The surface we are looking at is a patch of helices and a neighbouring loop on a response regulator from Planctomycetia. It mixes leucine, methionine and cysteine with amides and glutamates, and a nanobody covers it with its CDR2 and CDR3 loops. All the structures here are modelled, and every verdict on binding is a prediction drawn from scoring those models, with nothing measured.

Here is the target: MTATLPQRDLHILITDDDPNMRAMLREIVEAVGAFKTHLAANGNEACEIAQSETVHLALLDYQMPQLTGMETLQLLRQMQEVLPAILITADATLELVRKAMNAQFYSVIPKPFSKNVVTTTVVRALIRFYGDNVVENPKNGEPPASKPAEPAATTPDKPLQ

And here is the starting nanobody: QVQLQESGGGLVQPGGSLRLSCAASGRTDNLNTMGWFRQAPGKGREFVASILWILGKTDYTDSVKGRFTISRDNAKNTMYLQMNNLKPEDTATYYCARGRTYYPRLDEGEADHWGQGTQVTVSS

Here is the predicted structure of the unmutated complex.
């Protein structure tokens, strides 16, 4: 039986002023699952994307011209109060990490990073905020199967919205 | 629609001070970046200062740095320009503007709403 429930298209925003880094992060994220990725070279482009799309997770570089990754997240959250974000930075000092946690980033990933660190962090963020059915594609033609209705109350502990 | 109304212009002597106000009304839920432009007679309109509303980050044209301060009062939806140590070359009609950009600098081409202007005249 083919699953009849609508699939969620999760939108992941990747903001970094280095085009090679944007491309690398896109490849890593797209290997995790069937997400829609959006690339921004700076905080203004990130905000323009968030005006036209609901964004479910943001990967933000810290050091960008004119707007830092922290400032960019503040702007994005005026549009979407609940927006998990991961800060990716070459300057992951203890002070910056503390500031990022106080600004409620989900995590800070120092550069250079491994593919596994990014993949694991993205997966954990998506499960934490949207539930575990968004991480692995169910096998095409298989069991999403087992019933997933849209239950309920997908408050923080359950079914996704 | 957002509507913008300037006030606070006038005649002052060189070295004097004025504070301009720009009150926003109507649809004020997306002020984004607001700024001040000025136009002297026979000249084009030029950028003076702007502020990214949510963050309070500012930008200024070089000739006013250290003399002018832009600020906003979010509760009153009002932007201010404190102008100190005024010079005759600051004489102009000052316009407030709003743009939907998220940069601290408001480029004139990004401005989509304008006030009517207030005159500032600096002369002895």
């Amino acid at each position: 039986m083919t699953a009849t429930l609508p699939q969620r298209d999760l939108h992941i925003l990747i903001t970094d002023d280095d085009p090679n880094m944007r491309a690398m992060l896109r490849e890593i994220v797209e290997a995790v699952g069937a997400f829609k990725t959006h690339l921004a070279a700076n905080g203004n482009e990130a905000c323009e994307i968030a005006q036209s799309e609901t964004v479910h997770l943001a990967l933000l570089d810290y050091q960008m011209p004119q707007l830092t990754g922290m400032e960019t997240l503040q702007l994005l959250r005026q549009m979407q109060e609940v927006l998990p974000a991961i800060l990716i930075t070459a300057d992951a000092t203890l002070e910056l990490v503390r500031k990022a946690m106080n600004a409620q980033f989900y995590s800070v990933i120092p550069k250079p990073f491994s593919k596994n660190v990014v993949t694991t962090t993205v997966v954990r963020a998506l499960i934490r905020f949207y539930g575990d059915n968004v991480v692995e594609n169910p096998k095409n033609g298989e069991p999403p199967a087992s019933k997933p209705a849209e239950p309920a109350a997908t408050t923080p502990d359950k079914p996704l919205q | 629609q957002v509507q913008l109304q300037e006030s606070g212009g006038g005649l002052v002597q060189p070295g004097g001070s004025l504070r301009l106000s720009c009150a926003a009304s109507g649809r004020t839920d997306n002020l984004n970046t607001m700024g001040w432009f000025r136009q002297a007679p026979g000249k084009g309109r030029e950028f003076v200062a702007s502020i990214l509303w949510i963050l309070g980050k500012t930008d200024y044209t070089d000739s006013v740095k250290g003399r002018f301060t832009i600020s906003r009062d979010n509760a009153k939806n009002t932007m201010y320009l404190q102008m100190n140590n005024l010079k005759p070359e600051d004489t102009a009609t000052y316009y407030c503007a709003r743009g939907r950009t998220y940069y601290p600098r408001l480029d004139e081409g990004e401005a989509d709403h304008w006030g009517q202007g207030t005159q500032v005249t600096v002369s002895s």

Numbering runs sequentially along each chain, with no antibody scheme. At the outset, the binder's L52, I54 and L55 in CDR2 gather around the target's L75, while its K57 reaches the target's Q66 and E71. In CDR3, Y102 and Y103 both lie against the target's N44. Every replacement is in the binder, and each variant is built on the running best and compared with it.

We begin in CDR3 with Y102N, which is a poorer predicted binder than the start. The tyrosine lies across the target's N44, C47, Q51 and M79, hydrogen-bonding to Q51 and, through its backbone, to N44. With asparagine, the model finds no reliable placement for the nanobody. A small amide probably cannot cover what the ring covers.

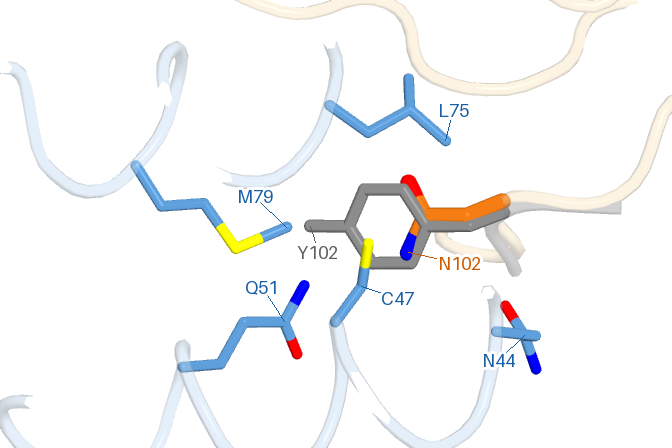
Y102N beside the target's N44, C47, Q51, L75 and M79, with the old side chain gray, the new one orange and target residues blue. The close-ups each come from a single predicted structure, whose polar contacts are dashed; the text goes by what most predictions agree on, which may be fewer bonds.

L52I, in CDR2, is predicted to bind more tightly and becomes the running best. Leucine rests on the target's L75, whereas isoleucine only grazes L67 and L75. Elsewhere, the binder's P104 gains contact with Q66, and Y102 gives up its packing against N44 and its hold on Q51. The loops seem to resettle, though these contacts do not clearly explain the gain.

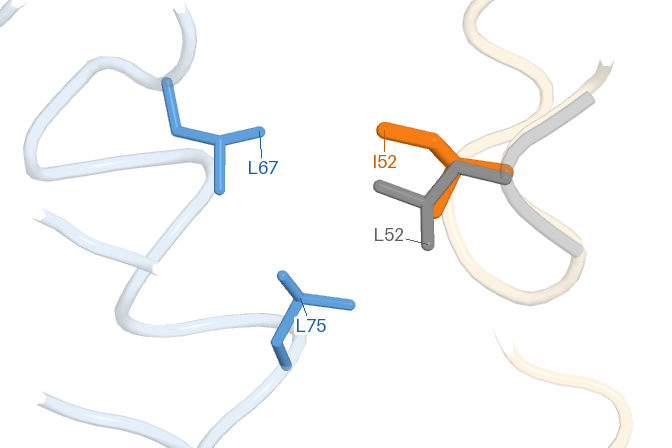
L52I with the target's L67 and L75.

Y102S is predicted to be severely damaging. In the running best, the tyrosine keeps its backbone bond to the target's N44 and covers C47, L75 and M79. With serine, the docking becomes uncertain. As with asparagine, the likely trouble is a small polar group facing a broad, largely nonpolar patch.

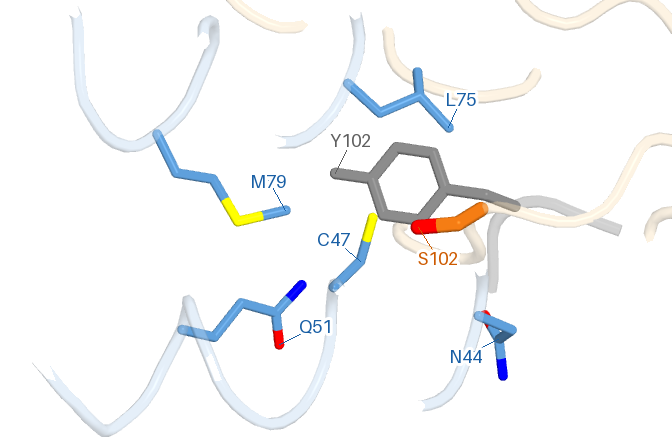
Y102S with the target's N44, C47, Q51, L75 and M79.

G56D, in CDR2, is predicted to be tolerated, with essentially no change, so we keep the glycine. Neither residue makes lasting contact with the target, which is presumably why an added charge matters so little.

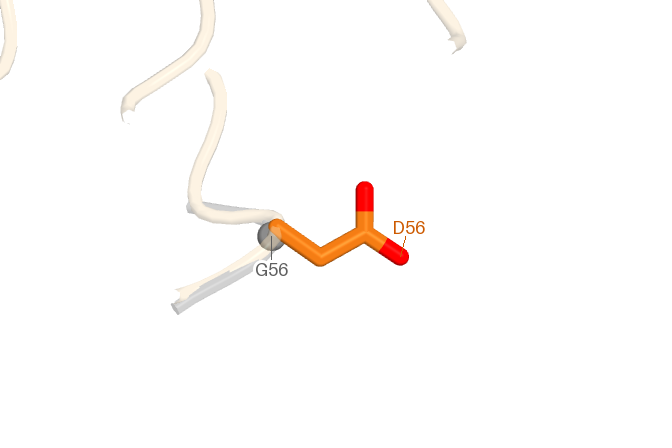
G56D, with no target residue near enough to be drawn.

K57Y/Y103R changes both loops and is far inferior by the score. The lysine forms a salt bridge with the target's E71 and a hydrogen bond to the backbone of Q66, while Y103 leans on N44 and Q66. The variant has no dependable binding geometry. Tyrosine cannot supply the lysine's charge, but the new arginine could also be responsible.

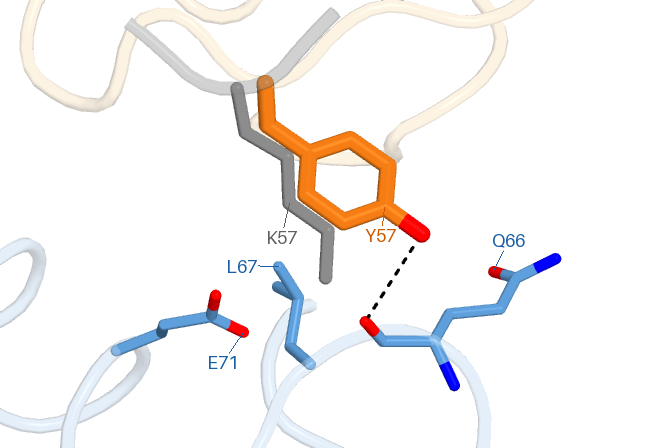
K57Y with the target's Q66, L67 and E71.

Y102W is a better predicted binder, and we carry it forward alongside I52. Tryptophan keeps the tyrosine's backbone bond to the target's N44 and its contacts with C47, L75 and M79, and it also reaches Q51. Set this beside asparagine and serine, and the inference is that the patch rewards a large aromatic surface.

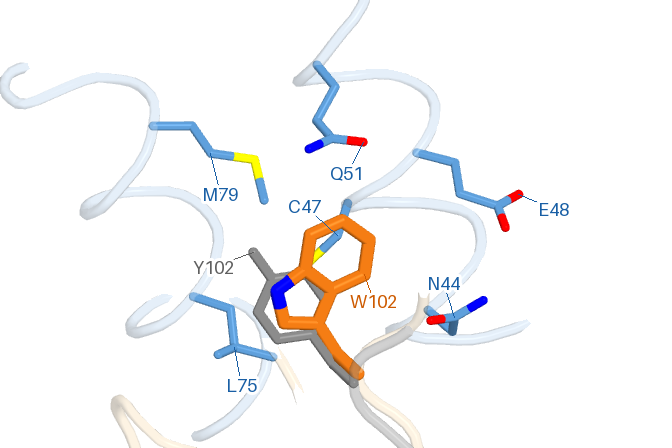
Y102W with the target's N44, C47, E48, Q51, L75 and M79.

With K57N/P104Q, the nanobody is predicted to bind much more weakly. Before the change, K57 pairs with the target's E71 and P104, in CDR3, sits against Q66. Afterwards, no convincing complex emerges. Asparagine is short and neutral, and glutamine lacks the ring that stiffens the loop, so either could contribute.

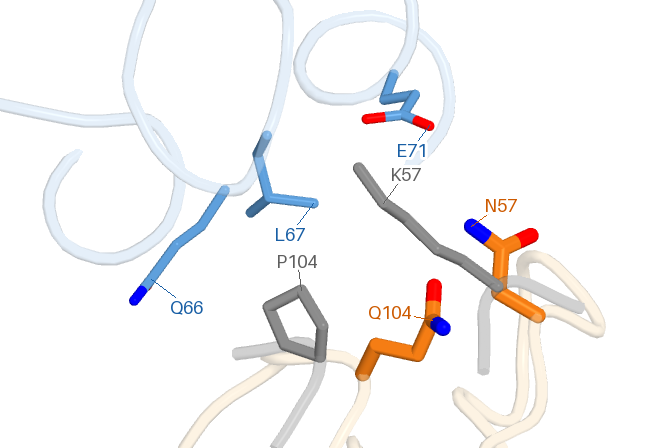
K57N/P104Q with the target's Q66, L67 and E71.

L55T/P104E is a far poorer predicted binder. L55 spans the target's E71, Q74 and L75 along a helix, P104 meets Q66, and with both replaced the model cannot settle on an orientation. Threonine offers less nonpolar surface, and glutamate brings negative charge toward an already acidic face. We cannot separate the two effects.

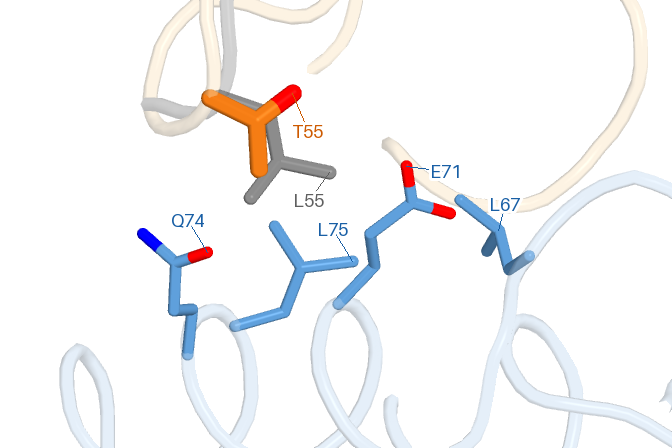
L55T, laid onto the earlier design's pose, with the target's L67, E71, Q74 and L75.

L55Y/K57R, both in CDR2, is predicted to be strongly damaging. The leucine and lysine share the target's E71, and their replacements leave no trustworthy arrangement to inspect. Arginine preserves the charge, so charge at 57 is not enough to secure this variant. The tyrosine may be too bulky, or the arginine the wrong shape.

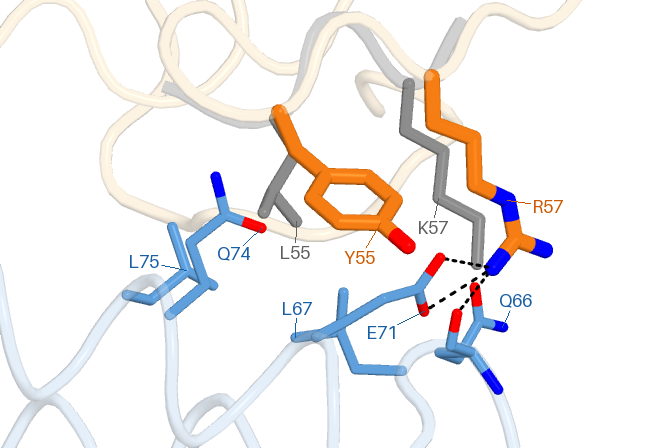
L55Y/K57R with the target's Q66, L67, E71, Q74 and L75.

I52R comes out far inferior by the score. Isoleucine only brushes the target's L67 and L75, yet with arginine the model no longer places the nanobody with any certainty. A light contact can still mark a restricted space, and a long, charged side chain is probably hard to accommodate beside these leucines.

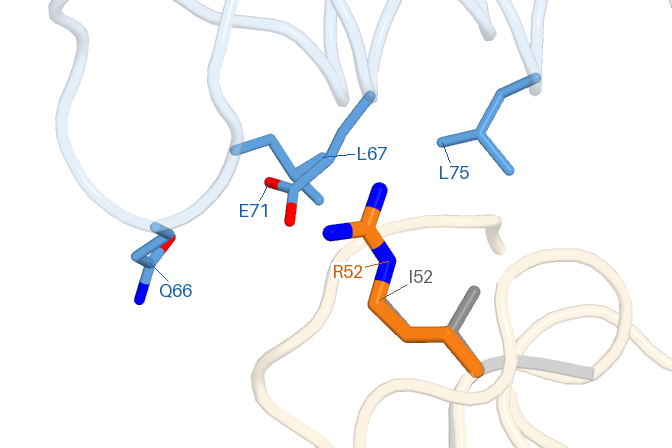
I52R, laid onto the earlier design's pose, with the target's Q66, L67, E71 and L75.

T101G, in CDR3, is predicted to bind about as tightly as the running best, so threonine stays. Threonine rests against the target's N44, while glycine hardly reaches it. Meanwhile, the binder's Y103 gains a hydrogen bond to N44, which may offset the loss.

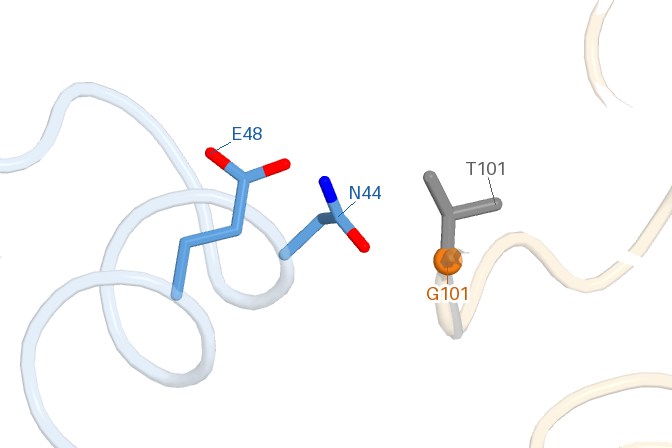
T101G with the target's N44 and E48.

I52V/Y103V is superior by the score and becomes the running best. V52 skims the target's L75 and no longer reaches L67. V103 keeps the tyrosine's contacts with N44 and Q66, and the binder's W102 now extends to E48. Smaller side chains may let the tryptophan seat more fully, but neither replacement can take the credit alone.

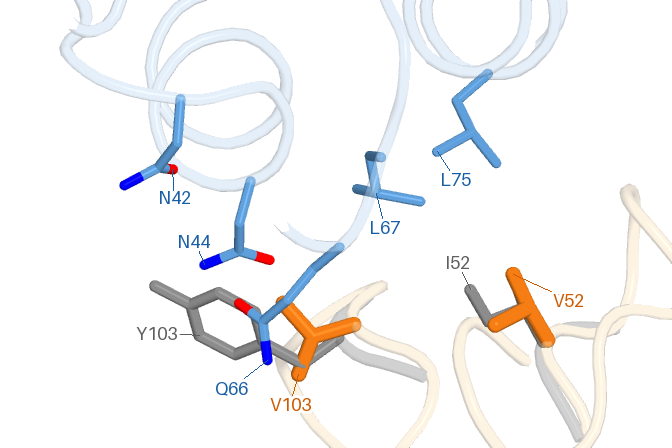
I52V/Y103V with the target's N42, N44, Q66, L67 and L75.

I54P/V103I, with a change in each loop, is predicted to bind more weakly. I54 touches the target's Q74, L75 and Q78, and proline retains only L75 and Q78. At 103, isoleucine keeps N44 but loses Q66, and W102 lets go of E48. Proline may constrain CDR2 awkwardly, or the larger isoleucine may nudge CDR3 aside.

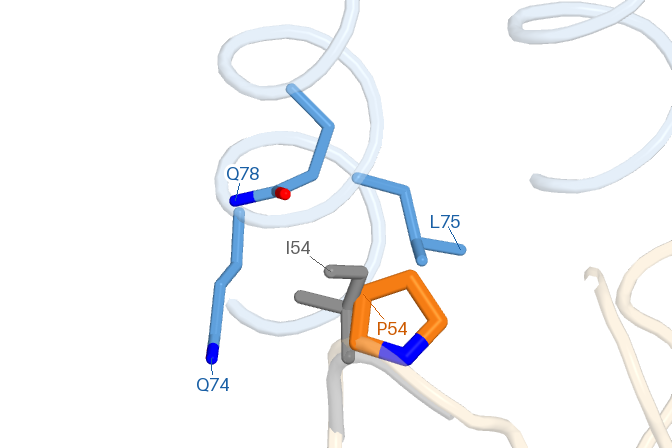
I54P with the target's Q74, L75 and Q78.

For V52Y/P104Q, we get a much poorer predicted binder. The valine's faint contact with the target's L75 and the proline's contact with Q66 give way to a complex too uncertain to interpret. Crowding at 52 and a looser CDR3 are both plausible causes.

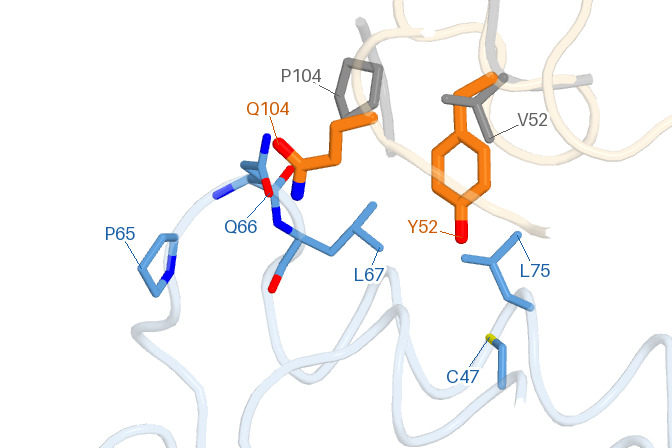
V52Y/P104Q, laid onto the earlier design's pose, with the target's C47, P65, Q66, L67 and L75.

V52Y by itself is also predicted to be severely damaging. Exchanging the valine beside the target's L75 for a ring is enough to leave the docking unresolved, so the preceding result tells us little about P104Q. Together with arginine, this suggests that 52 has room only for a modest aliphatic side chain.

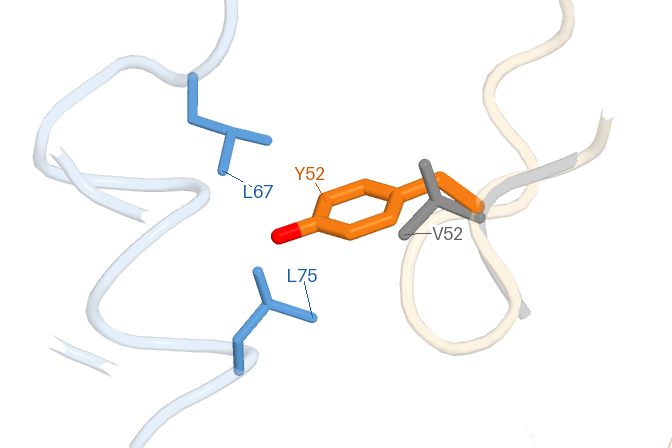
V52Y, laid onto the earlier design's pose, with the target's L67 and L75.

I54V is predicted to be advantageous, and it joins the running best. Valine stays against the target's L75 and Q78 and drops the isoleucine's contact with Q74. The contacts alone do not account for the gain. Proline loses Q74 too, so that loss is unlikely to explain the result for I54P/V103I.

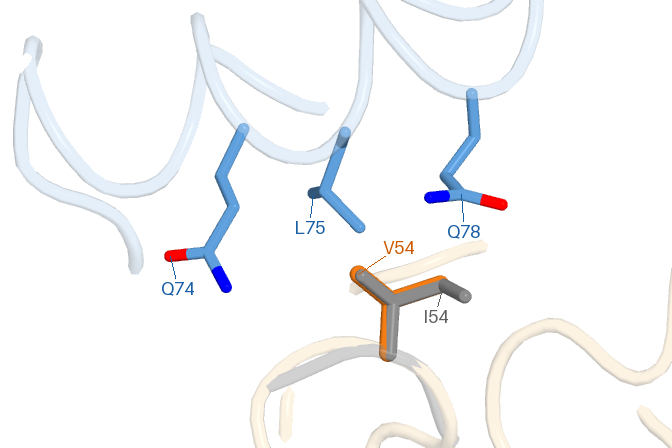
I54V with the target's Q74, L75 and Q78.

L55I is about level by the score, and we retain leucine. Isoleucine meets the same target residues, E71, Q74 and L75, although the binder's V103 loses touch with Q66. Similar size and nonpolar character appear to be sufficient here.

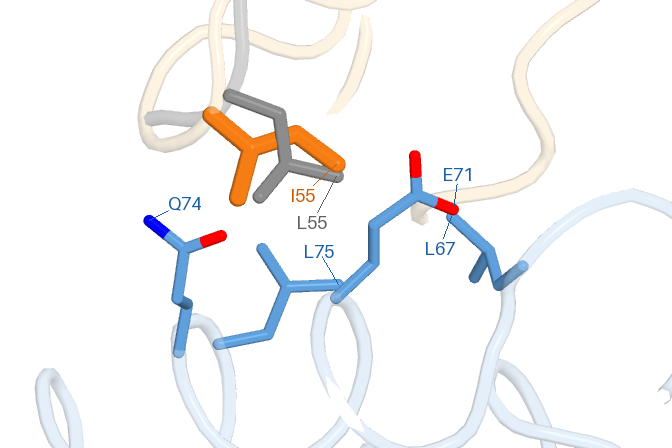
L55I with the target's L67, E71, Q74 and L75.

The best design overall therefore carries L52V/I54V/Y102W/Y103V. It is predicted to bind far more tightly than the start, and its interface is modelled with confidence.

Here is its sequence: QVQLQESGGGLVQPGGSLRLSCAASGRTDNLNTMGWFRQAPGKGREFVASIVWVLGKTDYTDSVKGRFTISRDNAKNTMYLQMNNLKPEDTATYYCARGRTWVPRLDEGEADHWGQGTQVTVSS

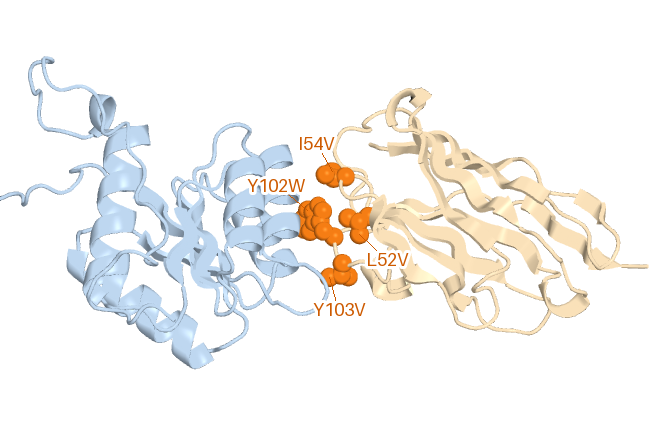
The whole final complex, with the target pale blue, the binder pale orange and the side chains that differ from the start shown as orange spheres.

So what does this target want from a binder? The predictions favor a large aromatic at 102, with tryptophan the best of those tried, covering the target's C47, E48, Q51, L75 and M79 while its backbone bonds to N44. Around the target's L75 they favor compact aliphatic side chains in CDR2: valine at 52 and 54, and leucine or isoleucine at 55. Valine at 103 fits against N44 and Q66, though its predicted benefit appears only together with V52.

They also favor keeping K57 for the target's E71 and Q66 backbone, and P104 against Q66 and L67, with the caveat that neither is ever replaced alone. There is some freedom at 56 and 101, where aspartate and glycine, respectively, make little difference. What the predictions warn against most clearly is a small polar residue at 102, or a bulky or charged one such as tyrosine or arginine at 52.